Target, a glyoxalase-like domain-containing protein from Alphaproteobacteria: MTQDVHDQVALYISRTRYPFPGQQDWPEGYYAICNTLEPKRGIETPDGGIHYPDIIIVSPRDEVREVGEVEMTIDPSRIPLLRLGSETSDDRTPTKVRHFFLYVPMGLEAEAKAMLEEAGISYAGVRGFEQTEAGFRIVPYHTAGDPYDHQVTEPGLV

Starting design, a 63-residue minibinder: SREEYIAYYKLQNAIAIQITKLAKLDPELAEEIANEFGIGEFTREDLEELLEELRAIVEALEQ

A model of the two together, with the target as the first chain:
Amino acid sequence: MTQDVHDQVALYISRTRYPFPGQQDWPEGYYAICNTLEPKRGIETPDGGIHYPDIIIVSPRDEVREVGEVEMTIDPSRIPLLRLGSETSDDRTPTKVRHFFLYVPMGLEAEAKAMLEEAGISYAGVRGFEQTEAGFRIVPYHTAGDPYDHQVTEPGLV
Amino acid sequence: SREEYIAYYKLQNAIAIQITKLAKLDPELAEEIANEFGIGEFTREDLEELLEELRAIVEALEQ
Repeated sequence: MTQDVHDQVALYISRTRYPFPGQQDWPEGYYAICNTLEPKRGIETPDGGIHYPDIIIVSPRDEVREVGEVEMTIDPSRIPLLRLGSETSDDRTPTKVRHFFLYVPMGLEAEAKAMLEEAGISYAGVRGFEQTEAGFRIVPYHTAGDPYDHQVTEPGLV
Repeated sequence: SREEYIAYYKLQNAIAIQITKLAKLDPELAEEIANEFGIGEFTREDLEELLEELRAIVEALEQ
């Protein structure tokens, strides 16, 4: 089912893409949270509700450094939540864009990028994913933040 | 509790660091472990055991 794949790829990303291979400066106190099966860390919405992004990277000082969202389709009604995730992530990229990553099924990447840009949502990258027999393949499509993040890298493949 | 999930995710991060180190030493083994880790169901005790095993493997290969 689509929800099962959504939750599985979010978990896979949270476990295997952080630290990104080659990142020697990732402090031991950083960690990635996956909210997909049981929400752990939320963001207050302007209307007083709570949004749980799929993936949150937290610093040793308990600060949100990065937000990732997995979207199985391109749905403009999701724009307010994607914007909130972007605005919550930090902007310590070389280009000062937010440390926000959008993950979509392969084939939807161009449309995903267009949606973010038309909405004015600051982002560090758009990535495609596909299910494999062993797990998932995650492939950068466009990287607006740190060029180092534009690597076709699986865990163990530097 | 908040303290419990933070401890869990910090173990997860420590494992990911070891897998990244293993990838430079034995890429095929690192990929196998990473894929099992990426989709598996693990208790906190399972993560502690995996981390100990990974550290031993990495140490042995660095000799």

The site includes a target helix carrying Tyr12 and Arg15, a strand running from Tyr31 to Cys34, and neighboring loops. The binder's first helix lays Ile6, Tyr9, Lys10 and Asn13 against target Tyr31. Target Arg15 hydrogen-bonds to binder Tyr8 and Gln12 and to the backbone of binder Phe37 and Gly40, while Asn35, in the binder's second helix, hydrogen-bonds to target Tyr12.

Every structure and outcome here reflects a computational model's view of the interface, not a laboratory measurement. Each mutant is made from, and compared with, the best design so far, called the incumbent.

The first mutant changes binder Asn13 to Asp in the first helix and Phe37 to Val in the second. It is a far poorer predicted binder, with no reliable placement on the target. Asn13 hydrogen-bonds to target Trp26 and the backbone of Tyr30, and Asp exchanges its donor group for a negative charge. Val removes the aromatic ring from a residue that rests on target Arg15. Either loss could be responsible.

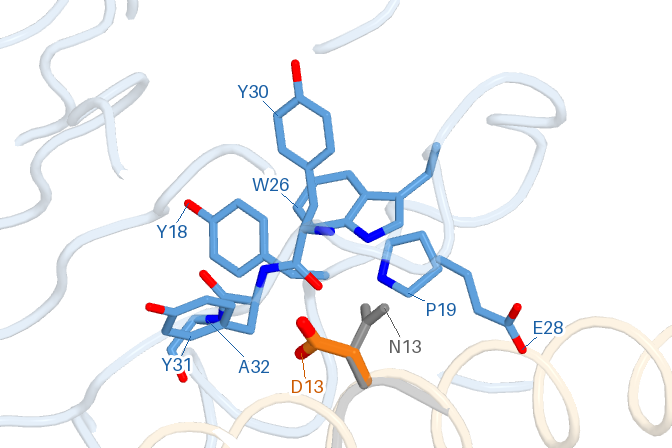
Binder Asn13 to Asp, overlaid on the earlier pose near target Trp26, Tyr30 and Tyr31, with the old side chain gray, the new one orange and target residues blue. Throughout, dashed lines are the polar contacts of just the one model drawn; the text counts only contacts that most of the models share.

With binder Ile6 to Val in the first helix and Phe37 to Asp in the second, predicted affinity decreases sharply. No dependable complex emerges. Val offers target Tyr31 less nonpolar surface than Ile does. Asp might seem a natural partner for target Arg15, but the opposite charge does not rescue this pair of replacements.

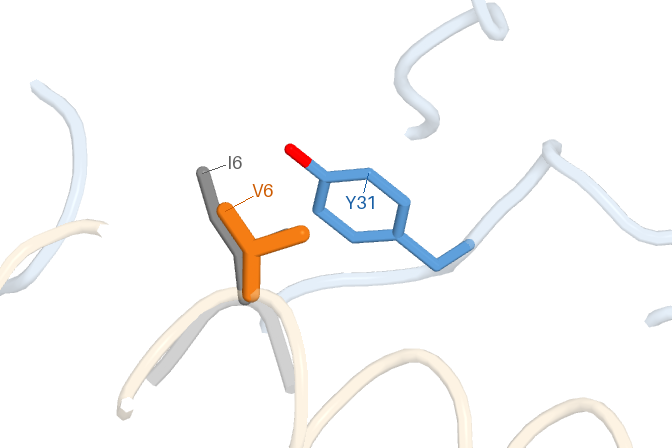
Binder Ile6 to Val, overlaid on the earlier pose beside target Tyr31.

Changing Thr20 to Asn, farther along the binder's first helix, gives a better predicted binder. Thr only grazes target Pro19, whereas Asn settles against it, although binder Ile17 gives up its own packing on that proline. The amide reaches farther from the helix than Thr's branched side chain, which may suit the distance to this loop. This mutant becomes the incumbent.

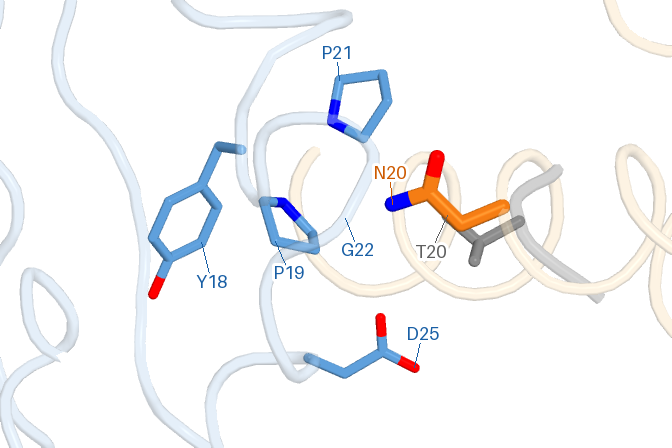
Binder Thr20 to Asn near target Pro19, Gly22 and Asp25.

The next mutant combines Tyr5 to Phe and Gln12 to Ser, both in the binder's first helix. Predicted affinity decreases, and the binding position becomes uncertain. Phe lacks the hydroxyl with which Tyr5 can bond to the backbone of target Lys40. Ser is probably too short to reproduce Gln12's hydrogen bond and packing with target Arg15. The two costs cannot be separated.

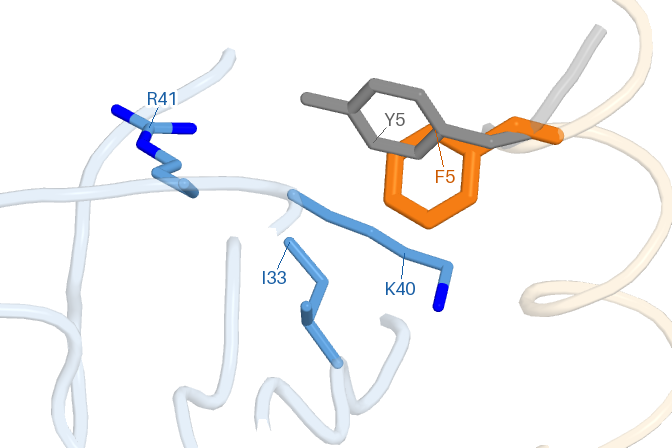
Binder Tyr5 to Phe near target Ile33, Lys40 and Arg41.

Binder Lys10 to Arg in the first helix, together with Asn35 to Arg in the second, yields a poorer predicted binder. Arg10 stays against target Tyr31 but loses the incumbent's contact with target Gly29. Arg35 still meets target Ala134 but lacks the hydrogen bond to Tyr12. Each arginine preserves only part of its predecessor's role, and either may account for the decline.

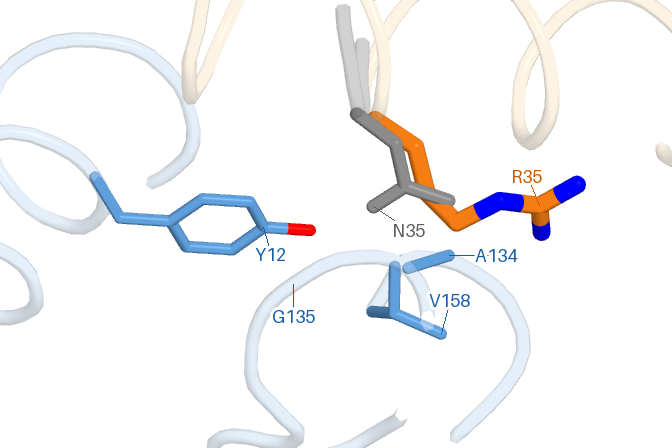
Binder Asn35 to Arg near target Tyr12, Ala134 and Gly135.

Changing binder Gln12 to Trp in the first helix and Phe37 to Thr in the second makes predicted affinity decrease greatly. The model cannot place this mutant with confidence. Both original residues lie against target Arg15, so a bulky ring at one position and a small branched group at the other plausibly spoil the fit around that arginine.

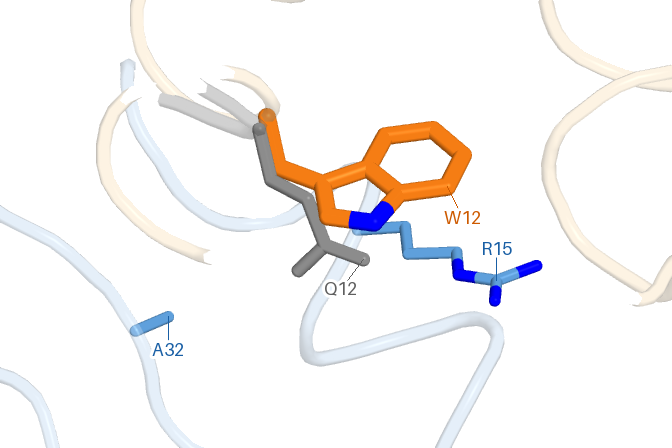
Binder Gln12 to Trp beside target Arg15 and Ala32.

Phe42 to Ser, in the loop after the binder's second helix, produces a poorer predicted binder. Phe leans on target Arg15, while Ser finds no lasting partner. Elsewhere, binder Tyr5, Tyr9 and Phe37 lose their hydrogen bonds to target Lys40, Cys34 and Arg15, respectively. Binder Asn13 gains a bond to target Arg17, and binder Ala16 meets target Thr16 and Arg17. Such scattered changes suggest that the ring helps set how the whole binder sits.

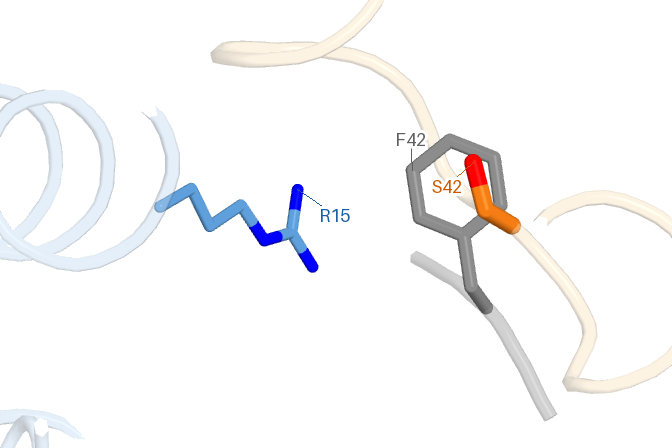
Binder Phe42 to Ser beside target Arg15.

With Glu31 to Arg in the binder's second helix, predicted affinity is essentially unchanged. Glu has no consistent contact with the target, and Arg reaches the target's terminal Val158. Chain ends are often mobile, so touching one may be worth little. The incumbent keeps Glu31.

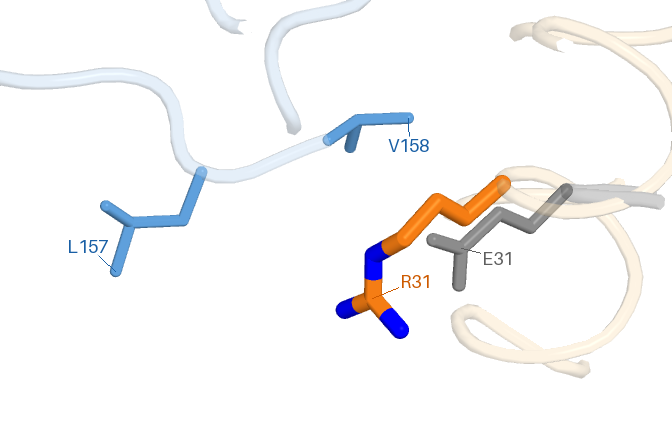
Binder Glu31 to Arg near target Leu157 and Val158.

A mutant carrying Arg2 to Ile and Ile17 to Val, both in the binder's first helix, is a much poorer predicted binder. It has no trustworthy docking position. Ile cannot keep Arg2's salt bridge with target Asp62, though it also removes a positive charge near target Arg41. Binder Ile17 only brushes target Asp25 and Trp26, but Val is less favorable in a helix. These contacts do not establish which replacement matters.

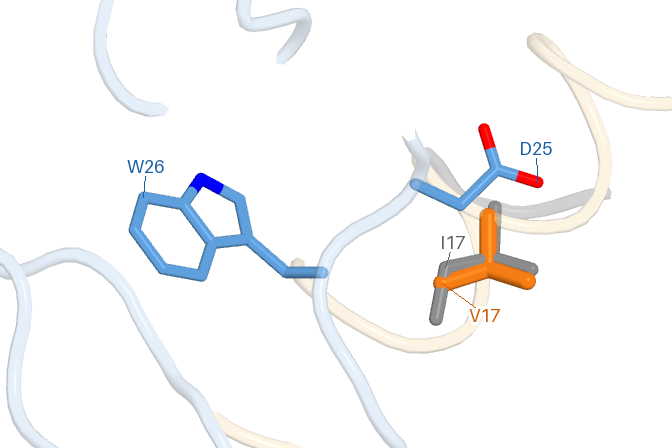
Binder Ile17 to Val near target Asp25 and Trp26.

Next come binder Asn13 to Gln in the first helix and Ile39 to Thr at the end of the second. Predicted affinity increases greatly. In the incumbent, Asn13 lies against target Tyr18, Tyr30 and Tyr31 and bonds to the Tyr30 backbone. Gln, one methylene longer, keeps the Tyr31 contact and bonds to the backbone of target Tyr18 instead. Thr39 rests on target Tyr12, which Ile only skims. Either the amide's longer reach or Thr's closer fit could explain the gain, and both replacements enter the incumbent.

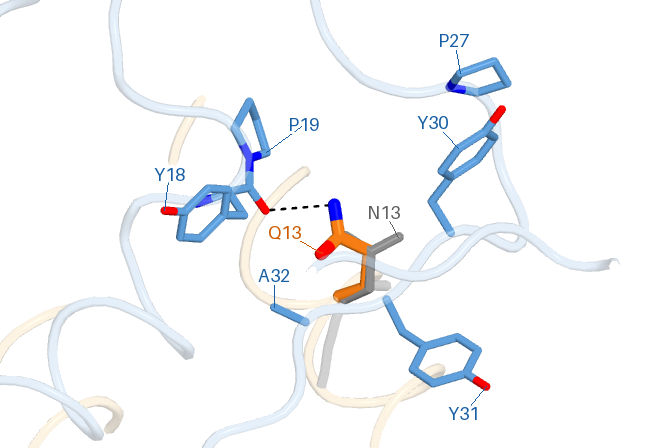
Binder Asn13 to Gln among target Tyr18, Tyr30 and Tyr31.

Arg2 to Glu and Ile17 to Asn, in the binder's first helix, together give a better predicted binder. Asn17 sits against target Asp25, a charged neighbor that plausibly suits an amide better than a hydrocarbon. Glu2 ends the possible repulsion with target Arg41, but trades the salt bridge to target Asp62 for a like-charge pairing. That bridge is evidently dispensable here, although neither replacement can take sole credit. Both are carried forward.

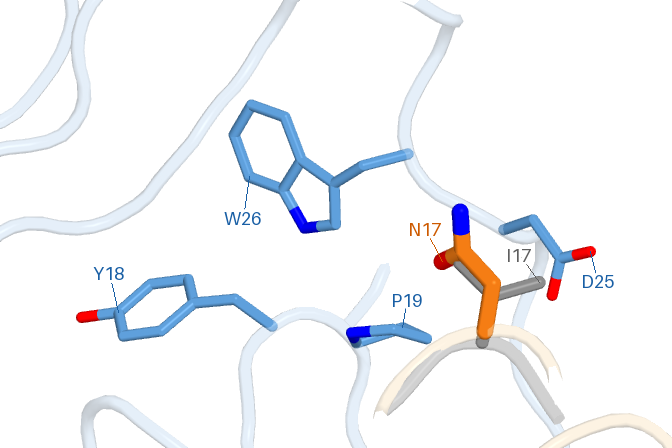
Binder Ile17 to Asn near target Pro19, Asp25 and Trp26.

When the sole replacement is Phe37 to Trp, in the binder's second helix, predicted affinity decreases. Trp retains both the backbone hydrogen bond and the packing with target Arg15, so the contacts do not explain the result. The larger ring may simply fit less comfortably.

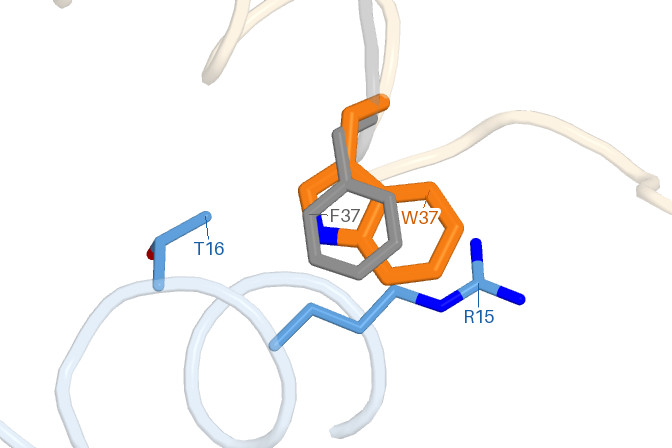
Binder Phe37 to Trp beside target Arg15 and Thr16.

Asn20 to Tyr, in the binder's first helix, makes a poorer predicted binder. By now Asn20 not only touches target Pro19 but also hydrogen-bonds to target Asp25 and the backbone of Gly22 and Gln23. Tyr spreads over target Pro19, Phe20, Pro21, Gln23 and Gln24, yet keeps only the bond to Gln23, and binder Asn17 loses its packing on target Asp25. This loop appears to reward a compact, well-placed amide more than broad coverage.

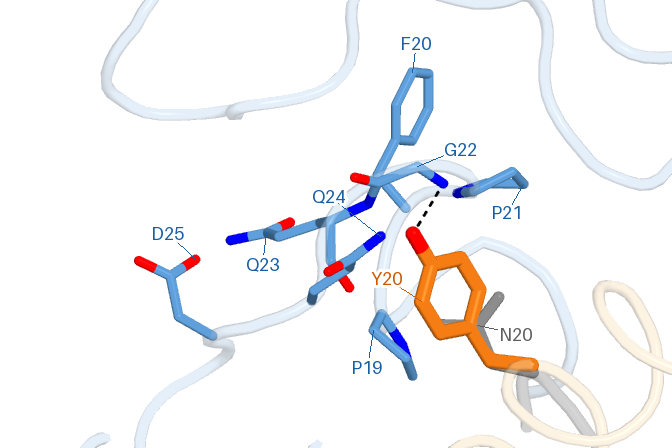
Binder Asn20 to Tyr along the target loop from Pro19 to Asp25.

Phe37 to Asp, in the binder's second helix, now appears alone, and predicted affinity decreases steeply. The model finds no convincing bound arrangement, so this replacement is enough to unsettle the interface. Target Arg15 seems to need a surface to lie against here more than an opposite charge, and partly burying a carboxylate is costly.

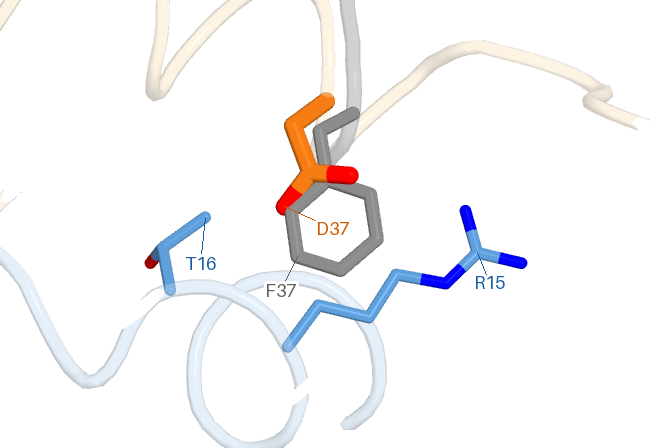
Binder Phe37 to Asp beside target Arg15 and Thr16.

Pairing Asn35 to Tyr with Phe37 to Trp, both in the binder's second helix, gives a far poorer predicted binder. Tyr35 covers target Ala134 and Gly135 but loses the hydrogen bond to target Tyr12. Trp37 keeps the contacts with target Arg15 and adds a bond to its backbone. Because Trp37 alone costs less in the same incumbent, Tyr35 probably adds to the damage, perhaps through its bulk or the missing bond.

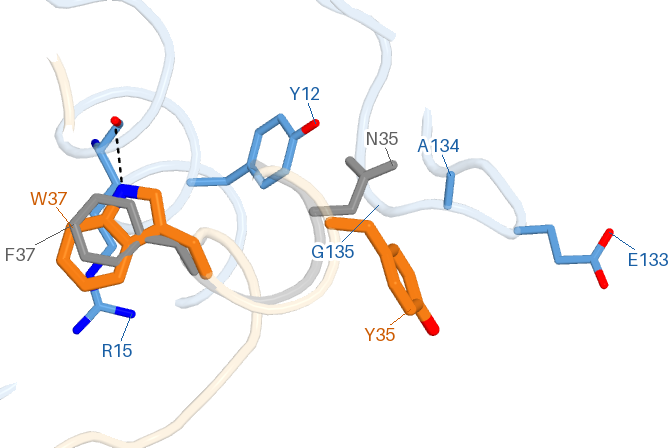
Binder Asn35 to Tyr and Phe37 to Trp near target Tyr12, Arg15, Ala134 and Gly135.

With Gln13 to Met in the binder's first helix, predicted affinity decreases. Met nestles among target Arg17, Trp26, Tyr30, Tyr31 and Ala32, but lacks Gln's hydrogen bond to the target Tyr18 backbone. Binder Lys10 and Ala16 gain contacts with target Gly29 and Thr16, while binder Tyr8 and Asn20 lose their bonds to target Arg15 and Gly22, respectively. As at position 20, extra packing apparently fails to repay lost hydrogen bonds.

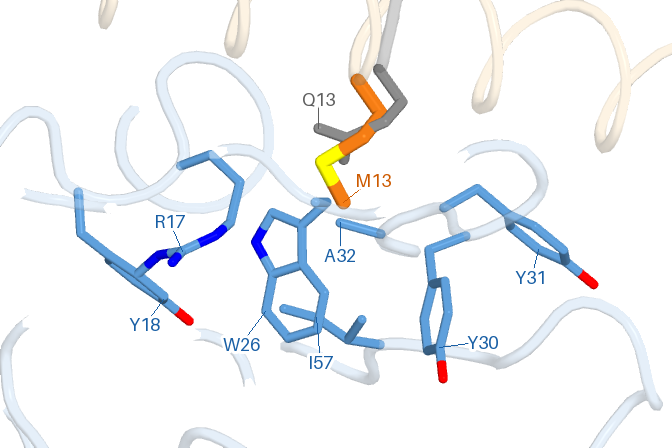
Binder Gln13 to Met among target Arg17, Tyr18, Trp26 and Tyr31.

The mutant with Gly38 to Trp, in the binder's second helix, is a far poorer predicted binder. Its position on the target is unresolved. Gly38 lies just within reach of target Leu11, Tyr12, Arg15 and Thr16, so there is probably no room for a large ring. A residue with little contact can still matter by letting two helices approach.

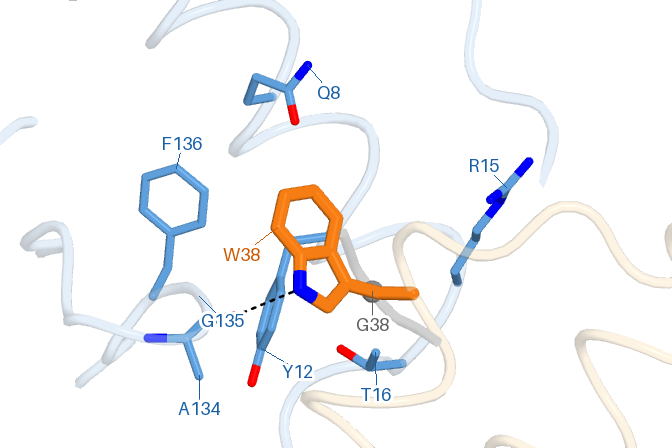
Binder Gly38 to Trp near target Tyr12, Arg15 and Thr16.

The best design overall carries Arg2 to Glu, Asn13 to Gln, Ile17 to Asn, Thr20 to Asn and Ile39 to Thr. It is a far better predicted binder than the starting design, and its interface is modelled with confidence.

Final sequence: SEEEYIAYYKLQQAIANQINKLAKLDPELAEEIANEFGTGEFTREDLEELLEELRAIVEALEQ

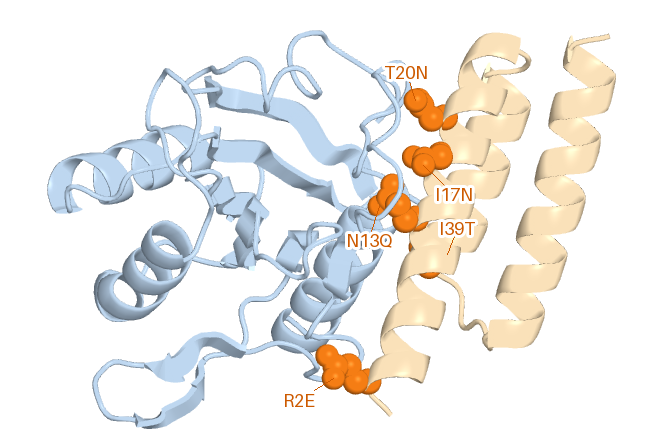
The final complex, with the target pale blue, the binder pale orange and the side chains that differ from the start as orange spheres.

The predictions favor a binder that closely surrounds target Arg15, with hydrogen bonds from binder Tyr8, Gln12 and the backbone at 37 and 40, and with Phe at 37 and 42. Nearby, they favor Gly at binder position 38, and the best design meets target Tyr12 with the small polar Asn35 and Thr39. Along the target strand it retains Ile6, Tyr9 and Lys10 against target Tyr31, although none of these is tested alone.

Toward the target loop from Tyr18 to Asp25, the predictions favor amides on the binder: Gln at 13, Asn at 20 and, less certainly, Asn at 17. Binder positions 2 and 31 appear able to carry either charge. The changes to avoid are Asp or Trp at 37, Ser at 42, bulk at 38 and probably 35, and trading the hydrogen bonds at 13 or 20 for more nonpolar surface.